The target, a histidine phosphatase family protein from Actinomycetes: MARTTIHLMRHGEVHNPGGILYGRLPGYHLSTLGHQMAQQVADVLSASGHDITRVITSPLERARETGAPTAAAFGLAPTTDPRLIEAGNSFEGVAVNRNRWILAHPTYWSSYVNPLRPSWGEPYREIVERMRGAVVSALDLAEGHEALLVSHQLPVWSLRLFLEGRPLAHDPRRRQCALASLTSLTFEDRTLVGLAYWEPAGDLLRQARDMVPGTSSAQTAGSVSPVSPGSSASPVSPAGHVEAAR

The starting nanobody (VHH): EVQLVESGGRLVRTGGSLRLSCAASGFISSLYVVGWFRQAPGKEREVVAAIELKDGETTHASFVKGRFTISRDNAKNTVYLQMNSLKPEDTAVYYCAADEFLVKPRPRFFKYWGQGTQVTVSS

Predicted starting complex, target first:
């Protein structure tokens, strides 16, 4: 029986001074802090004895940049999987930071008020199906080892909701999927036996600007997330009851 | 793509036996788990039994313990449900379902479904 761990990683902070909903738009790269976050995740993974044998990213620039430090730390050539791409939505390119009232514009109302259509774009069910496909492929590629899959907030969160048996419709402000966070799935063969959320970027996350902030596991009571042995060991960051950063 | 076809559903008397078959075709090399589910009128679909295709490990719902057995024939790409000691409460549409990994043996976690086969148990 092979034990395999799939780490779903949200990309780090993006350089976005214009406050644009960048979605699937090309040309959005990690900020200086975003690169630091990606490097810290790589350092945590390599120092903690994780056995990463595959780094697979969304084709978007910020995701490739986020995966690169881990690929380098483990001597790997990263690959892309288009199924890991950000959710499509009707608000791409809109400068919501500069004009909050643009979302009240009638052009976007059908995304809000039609309960028979998924809000904001790509149906949640379709997102889950493509993310599941990427996970199955990674289970084959990294069998008995670990893989890092770099994706985006909504795809990672939607897959977690599915795996936990929770409704896919949700309040975006309540997503537990911070920048550079890991959602680690542990399988025995292809049976899911563990799911753990953790934030190896630590204090760097507090400095970051998140276009769609959610909840952080930093409020988790000083605990180390006990996932499958040898796959994840980092404690959730300091809001977890004032433990010194260790 | 994967296609699942159930067969063998029919009317049987209380205490009787029946074997359901689920033939799988298409891109079946990716499948990891196959399950039998049932849905009685006005009820939610529920798991009856499941089998993991790698090592043949099986699970059965407690309400069928000792009466129903899931099995497979790899040469025919077919999964069976042997149903013994049938009761009127076993009357339902029986569905075969499959998936590429196992979370829990619940309907929401299975990607591929057959159209169902009716089993009716008369007194």

The site spans a helical region of the target (R132, V136, F162, L163), the adjoining loop at G165 and R166, and two strands joined by a turn, running from F187 to L192. The nanobody's CDR3 reaches across these elements, while CDR1 and CDR2 meet the target around D189, R190 and T191. Residues are numbered sequentially along each chain, not by an antibody scheme.

All structures and binding outcomes here are predictions, with no experimental measurements behind them. Each mutant is compared with the working design, the best sequence up to that point.

## Y32D in CDR1

With Y32D, predicted affinity decreases sharply. The binder's Y32 rests against target D189, R190 and T191 and hydrogen-bonds to T191, whereas the aspartate mutant cannot be placed on the target with confidence. There are no new contacts to interpret, but removing a broad ring and introducing a negative charge near target D189 are both plausible causes. The tyrosine stays.

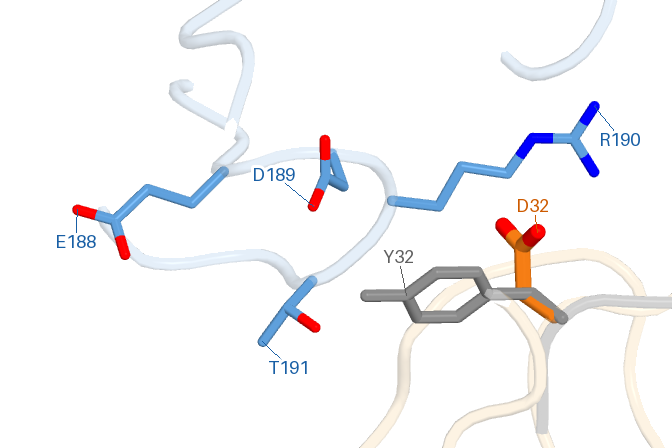
Y32D laid onto the earlier design's pose, with the old side chain in gray, the new one in orange and target E188, D189, R190 and T191 in blue. In every panel, a dashed line is a polar contact in that particular model; some don't hold up in repeat predictions, and the text doesn't count them.

## T58A in CDR2

The T58A swap is expected neither to help nor to hurt. Neither threonine nor alanine makes lasting contact with the target from this position, so trimming the side chain appears to cost the interface nothing. The working design is unchanged.

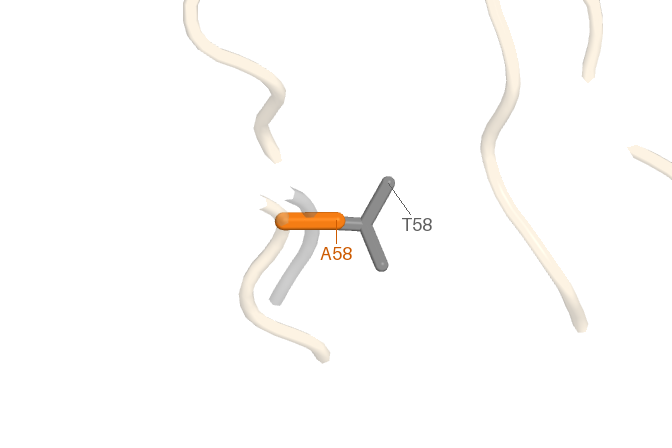
The T58A swap, with no target residue near enough to be drawn.

## F109R in CDR3

The F109R mutant is expected to be a weaker binder. The phenylalanine lies against target F162, L163 and G165, but arginine retains only F162. The pose also shifts, and binder R108 loses its hydrogen bond to the backbone of target R166. A flexible, charged side chain is probably a poor substitute for a flat ring on this nonpolar patch, and the swap is dropped.

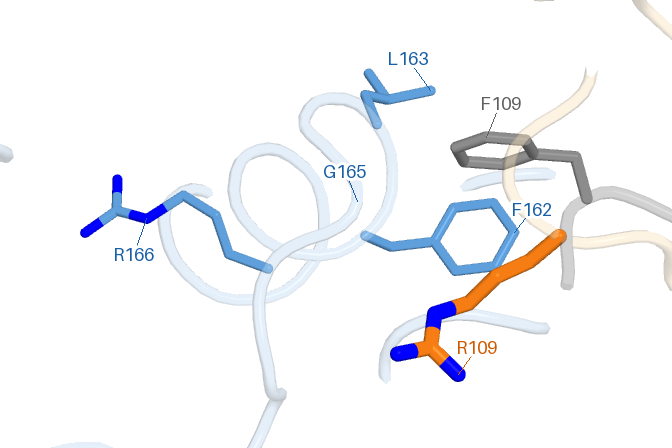
F109R beside target F162, L163, G165 and R166.

## Y32E in CDR1

Y32E is expected to hurt badly. As with aspartate, no reliable binding pose emerges to replace the one in which tyrosine covers target D189 to T191. Glutamate's extra methylene brings no rescue, suggesting that the difficulty is the acidic group or the missing ring more than the side chain's reach. Y32 is again retained.

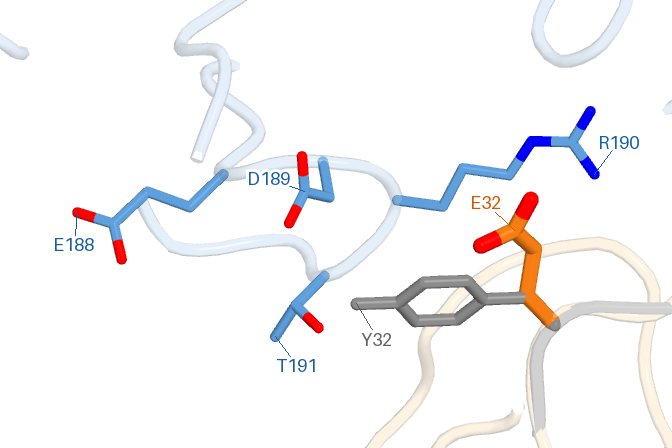
Y32E superimposed on the earlier design's pose, near target E188, D189, R190 and T191.

## V103W in CDR3

Predicted affinity is about the same with V103W. Tryptophan preserves valine's contacts with target L163 and L192, extends to V193 and hydrogen-bonds to the L163 backbone. Nearby, binder R108 settles against target F162 and trades a backbone hydrogen bond at G165 for one at F162. The position evidently has room for a large side chain, but the added contacts bring no clear benefit, and valine remains.

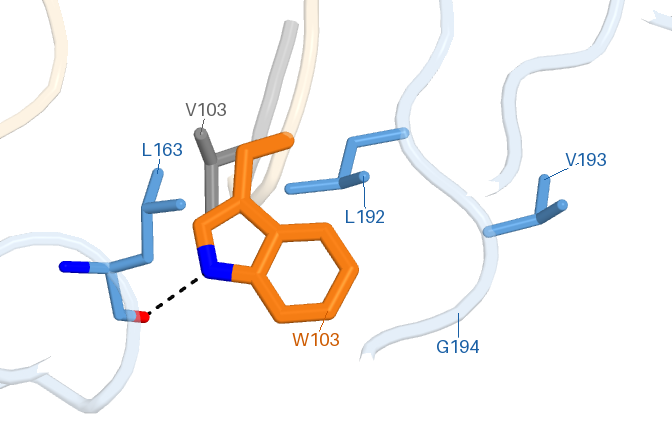
V103W among target L163, L192, V193 and G194.

## F109N in CDR3

The modelled interface deteriorates severely with F109N. Asparagine still touches target F162 but gives up the ring's contacts with L163 and G165. A small polar amide presumably covers little of this hydrophobic surface. Arginine lost the same partners at a smaller cost, so the contacts alone do not explain the size of the drop. The working design keeps F109.

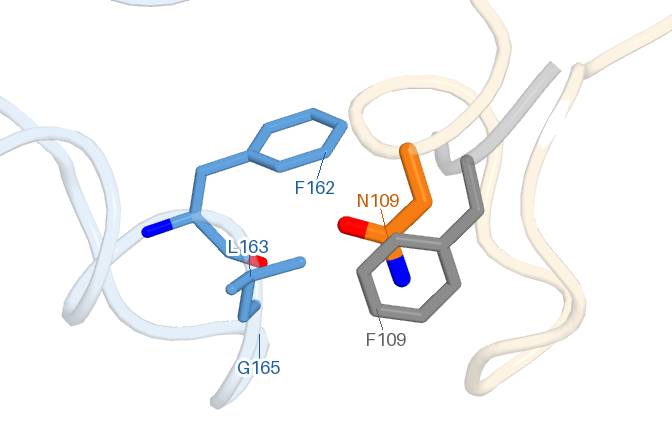
F109N next to target F162, L163 and G165.

## F101I in CDR3

With F101I, predicted affinity increases sharply. Phenylalanine contacts target R132, V136, L163, F187 and R190, bridging the helical region and the turn, while isoleucine keeps only F187 and R190. Binder R108 also comes to rest on target F162, bonding to its backbone instead of that of G165.

The shorter list of partners does not explain the gain, and the same R108 rearrangement accompanied V103W without benefit. One possibility is that the ring crowds this space, whereas a smaller, branched hydrophobic side chain lets the loop sit more comfortably. F101I enters the working design.

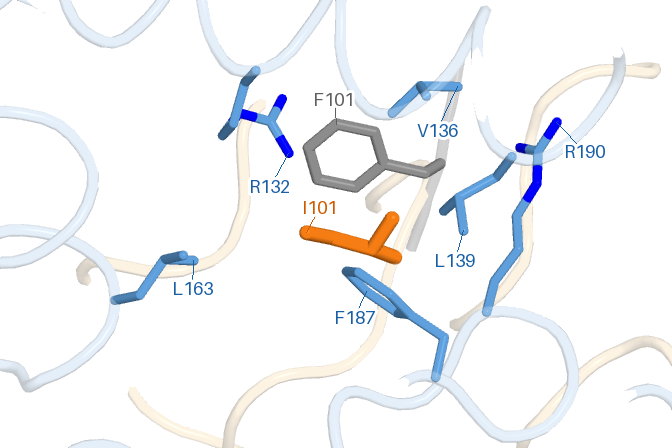
F101I surrounded by target R132, V136, L139, L163, F187 and R190.

## R108D in CDR3

The R108D mutant is expected to bind about as well as the working design. Arginine hydrogen-bonds to the backbone of target F162 and R166 and lies along F162 and G165; aspartate merely grazes F162. Binder F109 regains contact with target G165, which may compensate in part. The arginine's hydrogen bonds may also be worth little more than the bonds to water that they replace. The swap is not carried forward.

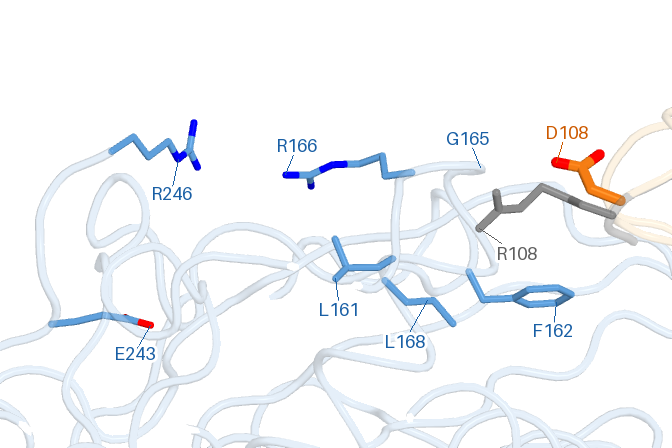
R108D with nearby target residues, including F162, G165 and R166.

## F109L in CDR3

F109L is expected to hurt a great deal. In the working design the ring covers target F162 and L163, but leucine reaches only F162. Binder R108 also loses both its packing and its hydrogen bond at target F162. Since leucine is itself nonpolar, hydrophobicity alone seems insufficient, and the reach and flat face of the ring probably matter. Phenylalanine is kept.

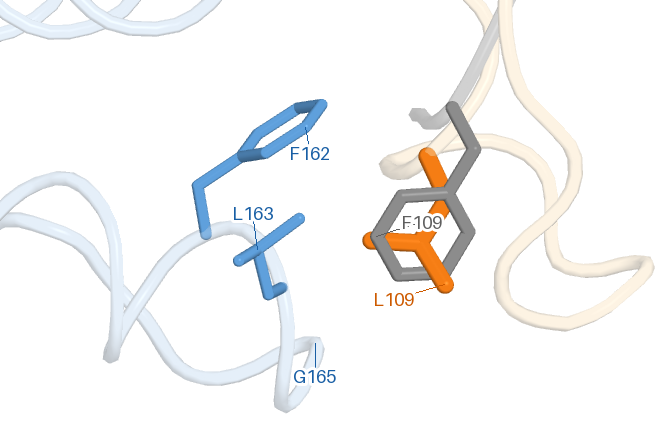
F109L against target F162, L163 and G165.

## E52K in CDR2

The modelled interface improves with E52K. Glutamate only brushes target T191, whereas lysine forms a hydrogen bond to it. The longer side chain brings a donor within reach, and reversing the charge may also suit a part of the target that carries E188 and D189, although no salt bridge from K52 appears. The working design now contains both F101I and E52K.

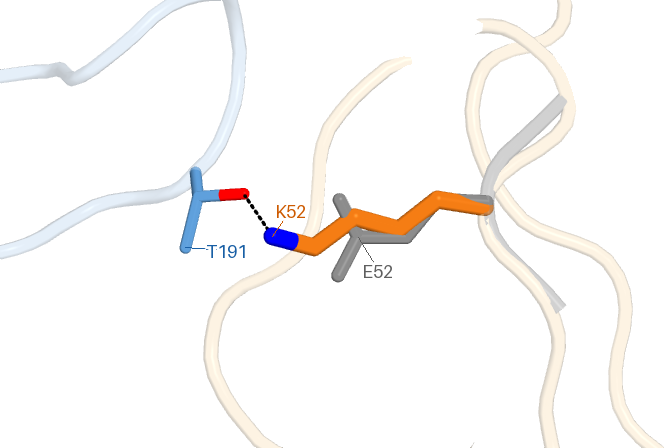
E52K beside target T191.

## Y32F in CDR1

Y32F leaves predicted affinity essentially level. Phenylalanine lacks the hydroxyl and loses the hydrogen bond to target T191, yet it still covers D189, R190 and T191. Set beside the acidic swaps, this suggests that the ring supplies most of the position's value. Binder K52 now also bonds to target T191, however, and might make the hydroxyl easier to spare. The working design retains tyrosine.

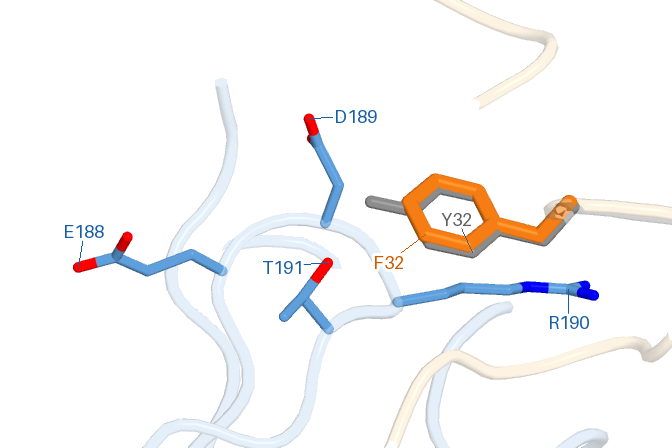
Y32F alongside target E188, D189, R190 and T191.

## F109L in the presence of K52

Repeated on the updated working design, F109L again gives what is expected to be a weaker binder, though the loss is less severe. Leucine once more holds target F162 and lets go of L163. Binder R108 again parts from target F162, but this time gains a hydrogen bond to the G165 backbone, which may soften the penalty. Every replacement tried for binder F109 loses target L163, making that contact a likely reason the ring is preferred. The swap is set aside.

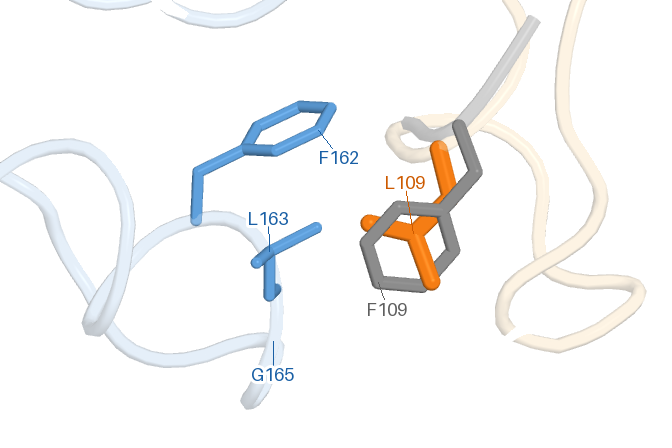
F109L in the K52-containing design, with target F162, L163 and G165.

## R106N in CDR3

The modelled interface is neither better nor worse with R106N. Neither side chain engages the target consistently. Elsewhere, binder D55 comes close to the like-charged target D189, and binder R108 loses its packing and hydrogen bond at target F162. These changes look unfavorable but have no evident net cost, consistent with the tolerance of R108D. R106 stays in place.

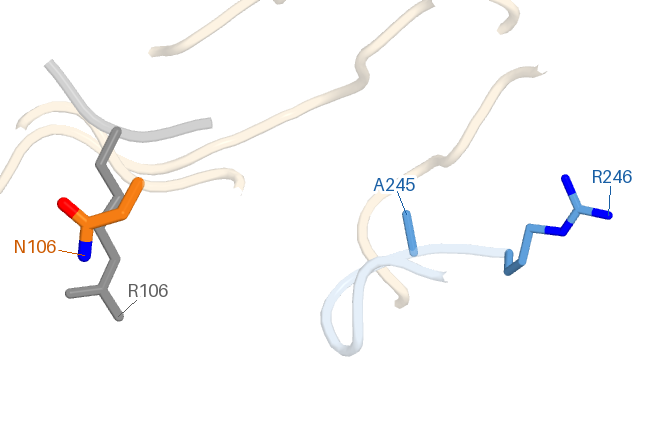
R106N near target A245 and R246.

## E100L in CDR3

E100L is expected to make little difference. Leucine forfeits glutamate's salt bridge with target R132 but maintains the contact with V136 and the backbone hydrogen bond to R190, neither of which requires a charge. Binder D99 also pairs with target R132, perhaps making another acid there redundant. The swap is not adopted.

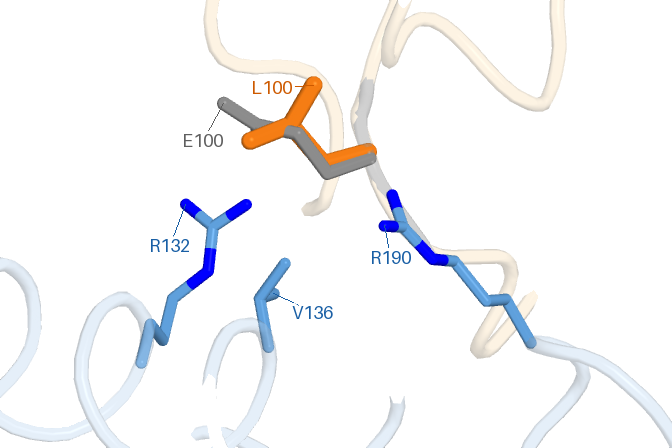
E100L with target R132, V136 and R190.

## The resulting design and the target's preferences

The best design overall carries E52K and F101I and is expected to be a much stronger binder than the starting nanobody: EVQLVESGGRLVRTGGSLRLSCAASGFISSLYVVGWFRQAPGKEREVVAAIKLKDGETTHASFVKGRFTISRDNAKNTVYLQMNSLKPEDTAVYYCAADEILVKPRPRFFKYWGQGTQVTVSS

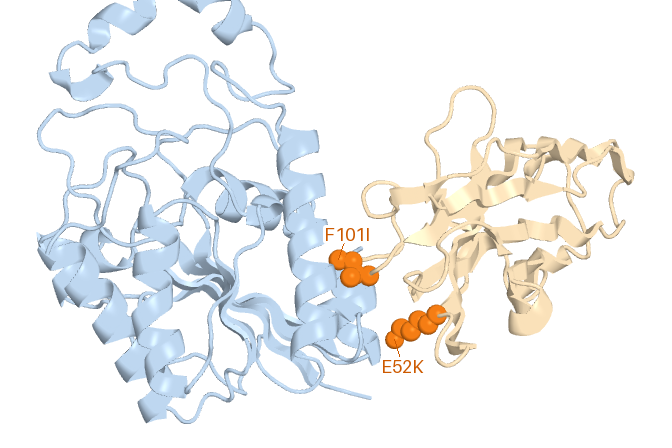
The whole final complex, with the target in pale blue, the binder in pale orange and the side chains changed by E52K and F101I as orange spheres.

The predictions favor aromatic rings at binder positions 32 and 109: tyrosine or phenylalanine at 32 over target D189 to T191, and phenylalanine at 109 across target F162 and L163. They prefer isoleucine to phenylalanine at binder position 101, against target F187 and R190, and lysine to glutamate at position 52, within reach of target T191. The modelled interface also includes backbone pairing of binder L102 with target R190 and L192, a backbone hydrogen bond from binder S30 to target R190, and salt bridges from binder K54 and D99 to target D189 and R132 respectively, although no swap tests these.

The changes to avoid, on these predictions, are an acid at binder position 32 and arginine, asparagine or even leucine at 109. Binder positions 58, 100, 103, 106 and 108 each tolerate the swap tried, in some cases despite gaining or losing contacts. At this site, the predictions appear to reward side chains whose shape and chemistry fit the local surface more than those that simply touch more of it.